Q: The target is a four helix bundle protein from Verrucomicrobiota: MNAPKPLGKVNSYRDLVVWQKSRSLAIDTYRLCMSPHFERHRGLADQIMRSAISIPSNIAEGDERGTNKDALRFLLIARGSLAELETQLGIAEAVGIMDRITGGQMMVQLDEVARLLGGTIKMRKSREEN

The starting minibinder is: DKEIEKALDKIYEDHKKEIKEPVKKGKLNAKKALAKLGKKMQAYFKENGLDVDKLNEYWDKYEKELNKFVAEQ

A model of the two together, with the target as the first chain:
Amino acid sequence: MNAPKPLGKVNSYRDLVVWQKSRSLAIDTYRLCMSPHFERHRGLADQIMRSAISIPSNIAEGDERGTNKDALRFLLIARGSLAELETQLGIAEAVGIMDRITGGQMMVQLDEVARLLGGTIKMRKSREEN
Amino acid sequence: DKEIEKALDKIYEDHKKEIKEPVKKGKLNAKKALAKLGKKMQAYFKENGLDVDKLNEYWDKYEKELNKFVAEQ
Repeated sequence: MNAPKPLGKVNSYRDLVVWQKSRSLAIDTYRLCMSPHFERHRGLADQIMRSAISIPSNIAEGDERGTNKDALRFLLIARGSLAELETQLGIAEAVGIMDRITGGQMMVQLDEVARLLGGTIKMRKSREEN
Repeated sequence: DKEIEKALDKIYEDHKKEIKEPVKKGKLNAKKALAKLGKKMQAYFKENGLDVDKLNEYWDKYEKELNKFVAEQ
């Protein structure tokens, strides 16, 4: 069990915008997968939900680790899950499970998380290279 | 039908006014503007007890017009 972070000057993962946005993406994705459109597609829905939840989970775990190297490792796992999610949602749209209006909204959220995650990974990498 | 289209036209015109300055300043692109518009129109359907999937029947018009509007800014 990890020790609680000190009070006062703690950079909790809950303060990270990338975590906040990835959590919102996961919640919105879960709600989408529970809609009638996915009623006959529970296998794909389960995969999508697992991918979506994995993103904020790995960001949080990386932030709780004590080293930059471990943090980076979990951020890269989160990026992999984001690519999985994008692929799976794209398939859902292509086969008509999800309409393109909703698909466009999900893509905006995905792109935002991707940008934030990329920036976070770049920052962590620059710490190791210097 | 005509009442829906009239309501959607108003939502669209108000949306253009809202996004004009952010788009000019590069703070909002067409993709984001469309996503925001889609949410507003979906909300209208939900709030009025309409089948949200019916929005797809009207969407092509607004998508084309908004992309053009954003490109012109």

A: Every structure and binding outcome here is computed, and none comes from a measurement.

Q: Tell me whether A35H affects how the binder binds the target.

A: It seems to: predicted binding weakens sharply, and the starting design remains the current lead. A35, on the binder's second helix, nestles against the target's Q105 and V108. With histidine there, no reliable complex is predicted, which suggests that a ring cannot fit where the methyl group sits.

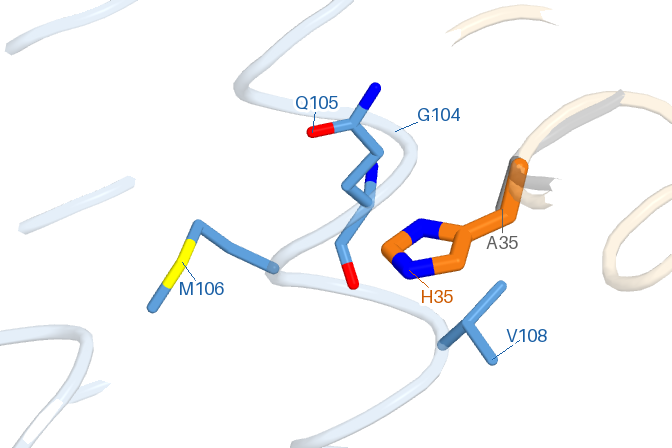
A35H is overlaid on the earlier pose near target G104, Q105, M106 and V108, with the old side chain gray, the new one orange and target residues blue. Only one of the repeated predictions is pictured each time, with dashes for its possible hydrogen bonds; only those that persist from model to model count as bonds in the text.

Q: Would you expect N56V to loosen the binder's hold?

A: Yes, the modelled hold loosens greatly. N56, on the binder's third helix, only grazes target D99 and I101, yet the valine design has no dependable placement. Valine cannot offer the aspartate a side-chain hydrogen bond, and its branched shape may fit poorly.

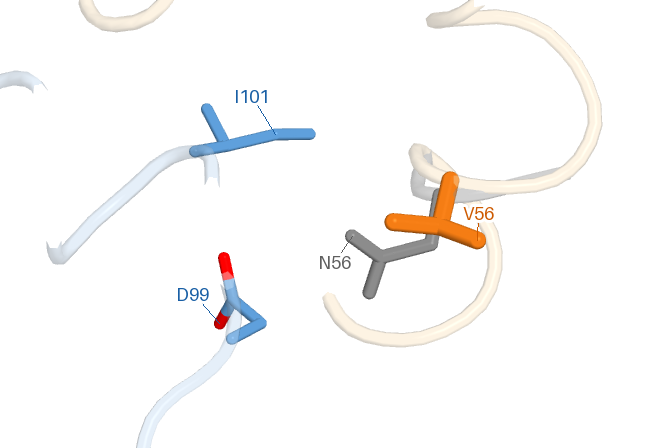
N56V is overlaid on the earlier pose near target D99 and I101.

Q: What's the likely effect of A35Y?

A: Likely a large loss in binding. Alanine's fit against target Q105 and V108 gives way to an uncertain docking, probably because the bulky tyrosine holds the helices apart.

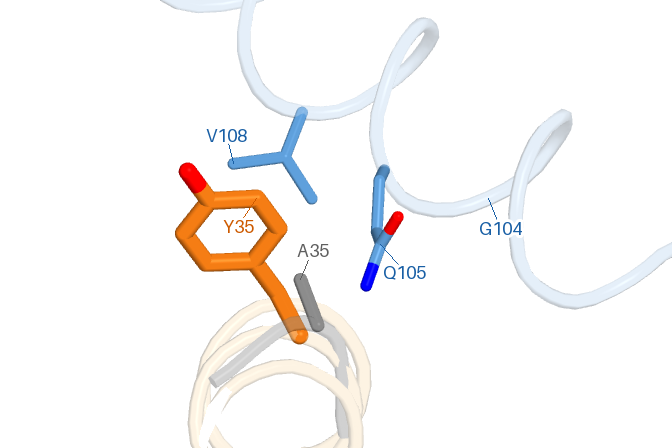
A35Y is shown with target G104, Q105 and V108.

Q: Is K32Q likely to hurt the interaction?

A: No, it is predicted to help, and this design becomes the current lead. Glutamine on the second helix rests against target V108, as lysine does, while elsewhere binder N56 gains a hydrogen bond to target D99. The neutral side chain may let the binder settle a little differently.

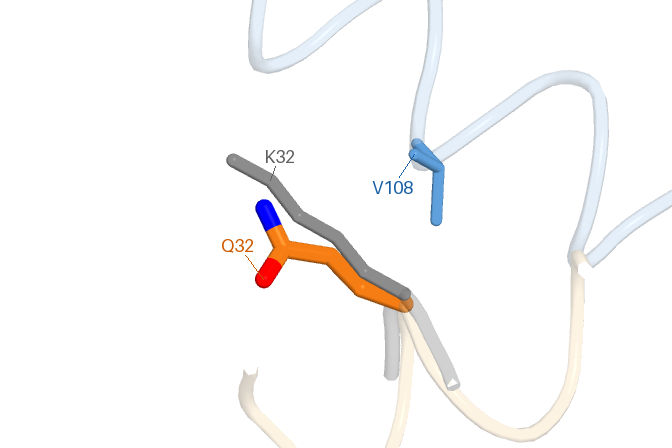
K32Q is shown with target V108.

Q: Compare the E57D design with the current lead: which binds more tightly?

A: The current lead does, in the prediction. Neither acid at this third-helix position keeps a contact with the target, so contacts don't explain the loss. Aspartate's weaker tendency to form a helix is one possibility.

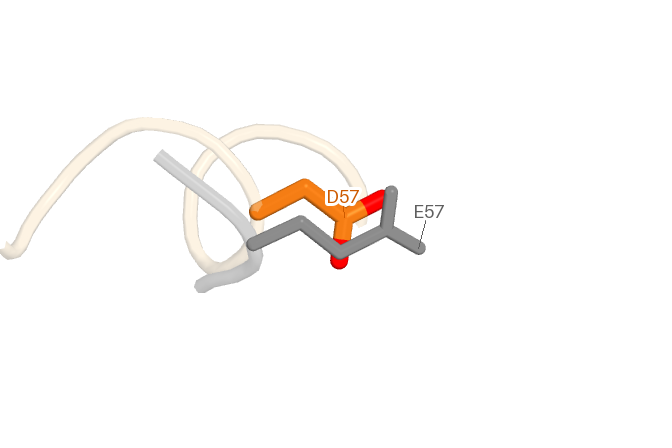
E57D is shown with no target residue close enough to draw.

Q: Tell me whether K39N affects binding.

A: It seems to: computed binding falls steeply. The binder's K39 lies against target Q105, whereas the asparagine design finds no convincing bound position. Asparagine may be too short to replace that packing, and it is less suited to a helix.

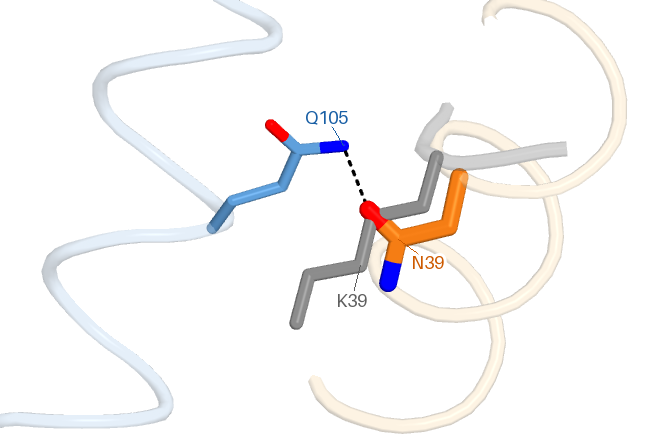
K39N is shown with target Q105.

Q: Would you expect E63D to loosen the hold?

A: Yes, the predicted hold is far looser. E63, on the binder's third helix, forms a salt bridge with target R100, and with aspartate the whole arrangement becomes doubtful. The charge is the same but the side chain is one carbon shorter, so reach appears to matter.

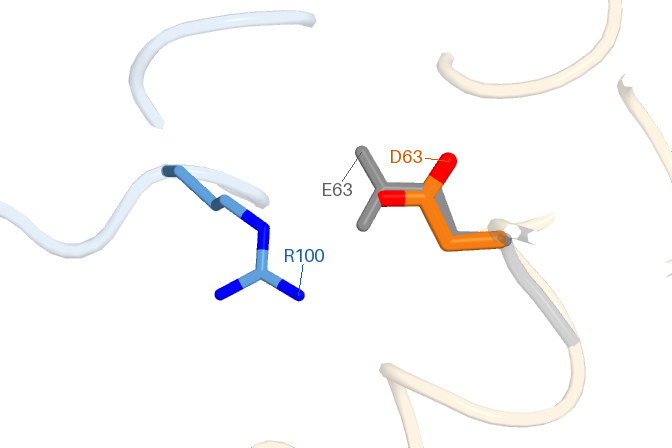
E63D is overlaid on the earlier pose near target R100.

Q: What's the likely effect of A35H now that K32Q is in place?

A: Again, likely a large loss in binding. Alanine still sits against target Q105 and V108 in the current lead, and histidine again leaves the complex unresolved. The swap one turn away apparently makes no extra room.

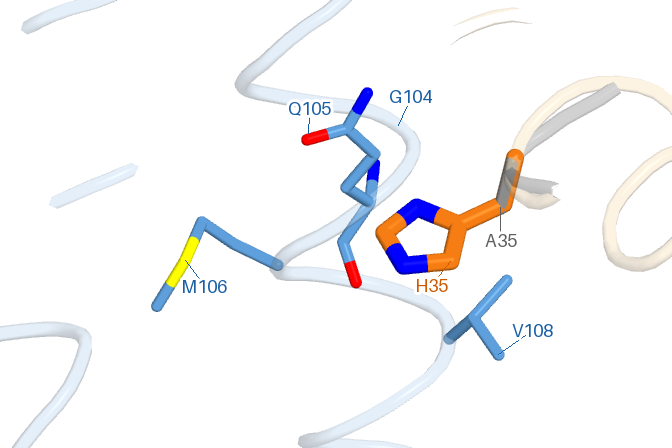
A35H is overlaid on the earlier pose near target G104, Q105, M106 and V108.

Q: Could you say whether E63F is likely to hurt the interaction?

A: Yes, it is expected to hurt badly, with no trustworthy docking. Phenylalanine has no negative charge to replace the salt bridge to target R100. Taken with E63D, this suggests the position needs both charge and length.

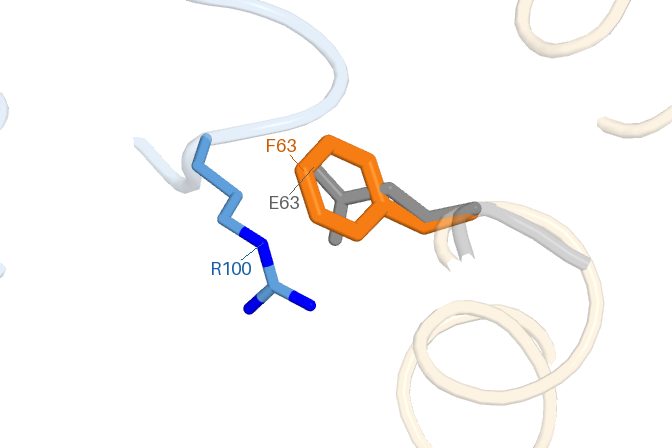
E63F is overlaid on the earlier pose near target R100.

Q: Which binds more tightly, the K31I design or the current lead?

A: The current lead, by a wide predicted margin. Binder K31, on the second helix, pairs with target D111 in the starting design but only brushes target V108 in the current lead. That light contact hardly explains why the isoleucine design has no clear placement, though losing a positive charge near D111 may contribute.

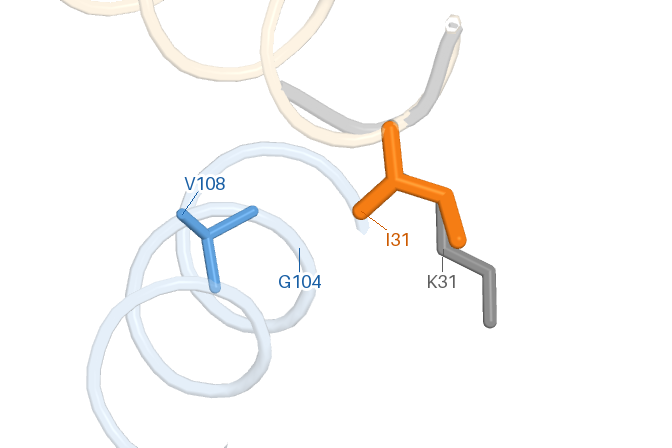
K31I is overlaid on the earlier pose near target G104 and V108.

Q: Tell me whether A35R/W59Y affects binding.

A: It seems to: modelled binding is much weaker, and no credible complex emerges. In the current lead, A35 meets target Q105 and V108, while W59, on the third helix, covers target I101. Arginine may crowd the first site and tyrosine may cover less of the second, but their effects can't be separated.

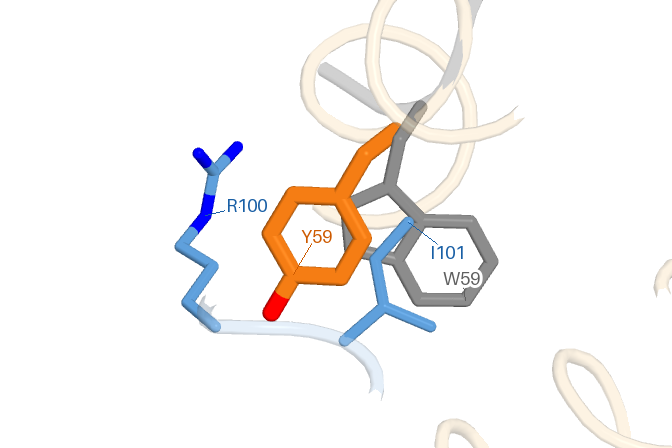
W59Y is overlaid on the earlier pose near target R100 and I101.

Q: Would you expect A35L to loosen the hold?

A: Yes, it is predicted to loosen greatly. Leucine is nonpolar like alanine, yet the packing against target Q105 and V108 is no longer reliably modelled. Since histidine and tyrosine also fare badly, size is the likeliest problem.

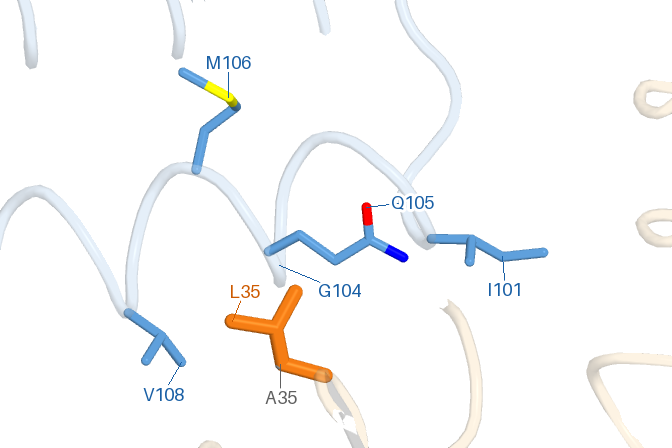
A35L is overlaid on the earlier pose near target I101, G104, Q105, M106 and V108.

Q: What's the likely effect of Y12L?

A: A predicted gain in binding, so Y12L joins K32Q in the current lead. Position 12 is on the binder's first helix, where neither residue makes lasting contact with the target. The contacts offer no explanation, though leucine might suit the binder's own fold better.

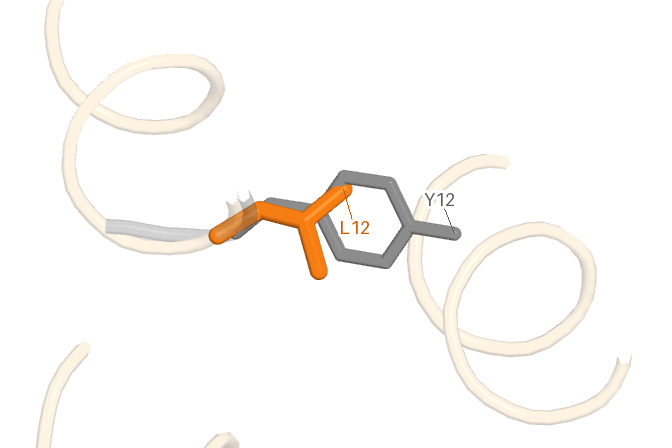
Y12L is shown with no target residue close enough to draw.

Q: Is K31R likely to hurt the interaction?

A: Yes, it is predicted to hurt, so lysine stays. Arginine forms a salt bridge with target D111, where lysine merely skims target V108. An added contact doesn't guarantee a better design: the cost of fitting and immobilizing the larger group may outweigh it.

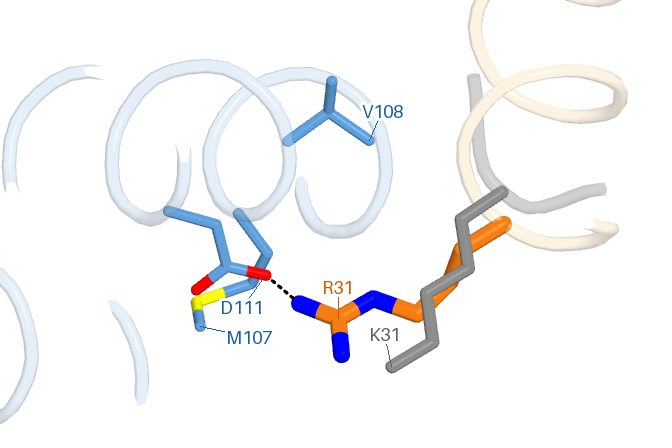
K31R is shown with target M107, V108 and D111.

Q: Compare the K39E design with the current lead: which holds on more tightly?

A: The current lead is predicted to, by far. Lysine's contact with target Q105 gives way to an uncertain complex. Glutamate, like asparagine, is shorter and lacks the positive charge, and either difference could be responsible.

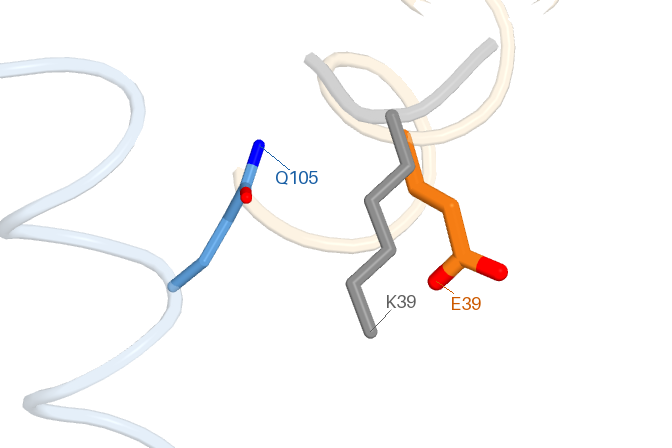
K39E is overlaid on the earlier pose near target Q105.

Q: Tell me whether K25E/K36E affects binding.

A: It seems to: predicted binding improves, and both swaps enter the current lead. Binder positions 25 and 36, on the first and second helices, have no persistent target contact before or after. Easing repulsion in this lysine-rich stretch may steady the binder, but that is an inference, and neither swap can be credited alone.

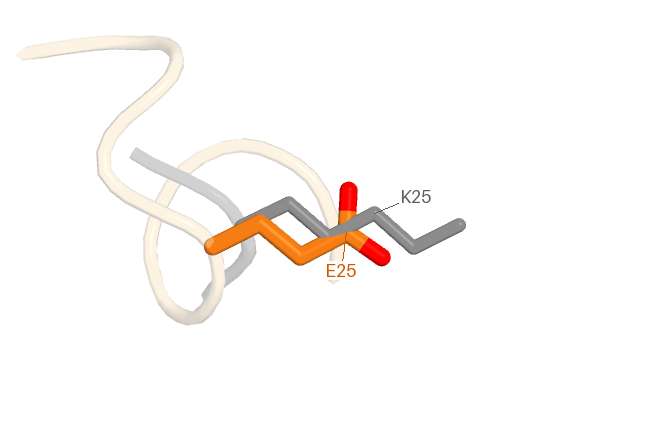
K25E is shown with no target residue close enough to draw.

Q: Would you expect G38H to loosen the hold?

A: Yes, the computed hold is much looser. G38, on the binder's second helix, lightly touches target I101 and Q105, and histidine leaves no dependable docking. Having no side chain probably lets glycine come closer than a ring allows.

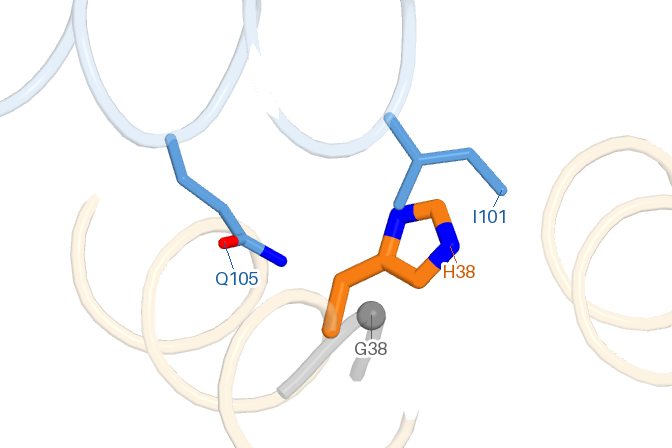
G38H is overlaid on the earlier pose near target I101 and Q105.

Q: What's the likely effect of K31T/W59F?

A: Likely a large loss in binding, with no clear bound arrangement predicted. Threonine replaces the lysine that grazes target V108, and phenylalanine offers target I101 a smaller surface than tryptophan does. Either swap, or both, could be the cause.

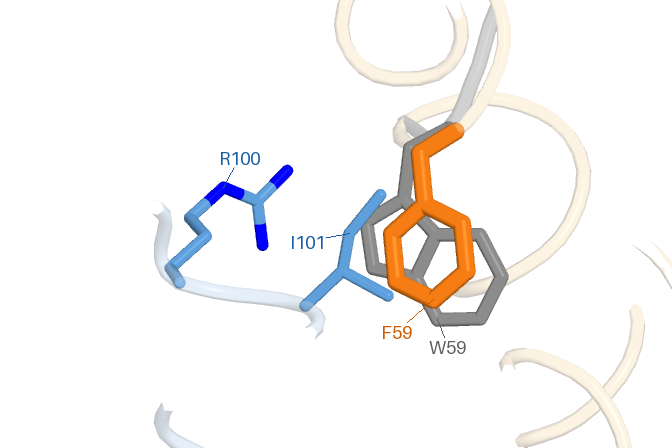
W59F is overlaid on the earlier pose near target R100 and I101.

Q: Which design comes out best overall?

A: The one carrying Y12L/K25E/K32Q/K36E. It is predicted to bind far better than the starting design, and its interface is modelled with confidence. Its sequence is: DKEIEKALDKILEDHKKEIKEPVKEGKLNAKQALAELGKKMQAYFKENGLDVDKLNEYWDKYEKELNKFVAEQ

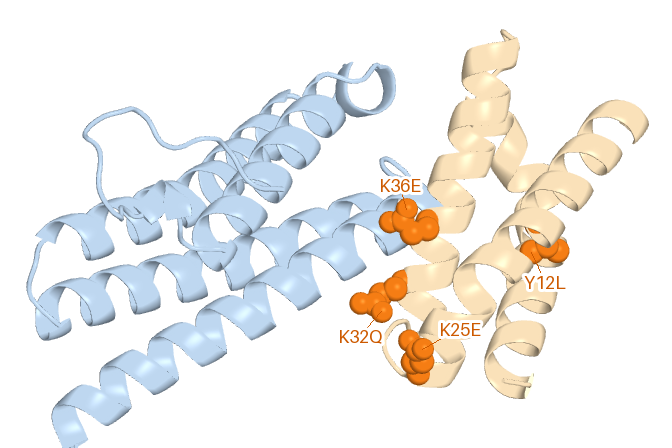
The final complex shows the target in pale blue and the binder in pale orange, with the side chains changed by Y12L/K25E/K32Q/K36E as orange spheres.

Q: What does this target want from a binder?

A: The predictions favor two helices fitted closely against the target's stretch from D99 to V108. On the binder's second helix, Q32 meets target V108, a small A35 fits against target Q105 and V108, and a long K39 lies along Q105. Binder Q42 adds hydrogen bonds to target T102 and Q105.

On the third helix, the binder's hydrophobic L55 and W59 cover target I101, and its acidic D60 and E63 pair with target R100. Binder N56 hydrogen-bonds to target D99, and binder D53 to target H37, although D53 also sits near the like-charged D99. Binder Q42, D53, L55 and D60 are never swapped, and W59 never alone, so their roles rest mainly on modelled contacts.

The predictions argue against adding bulk at binder positions 35 or 38, shortening or neutralizing E63, and replacing K31, K39 or N56 with the residues tried. Away from the interface, they favor keeping E57, placing leucine at 12 and putting glutamates at 25 and 36 together, so positions that hardly meet the target are worth exploring too.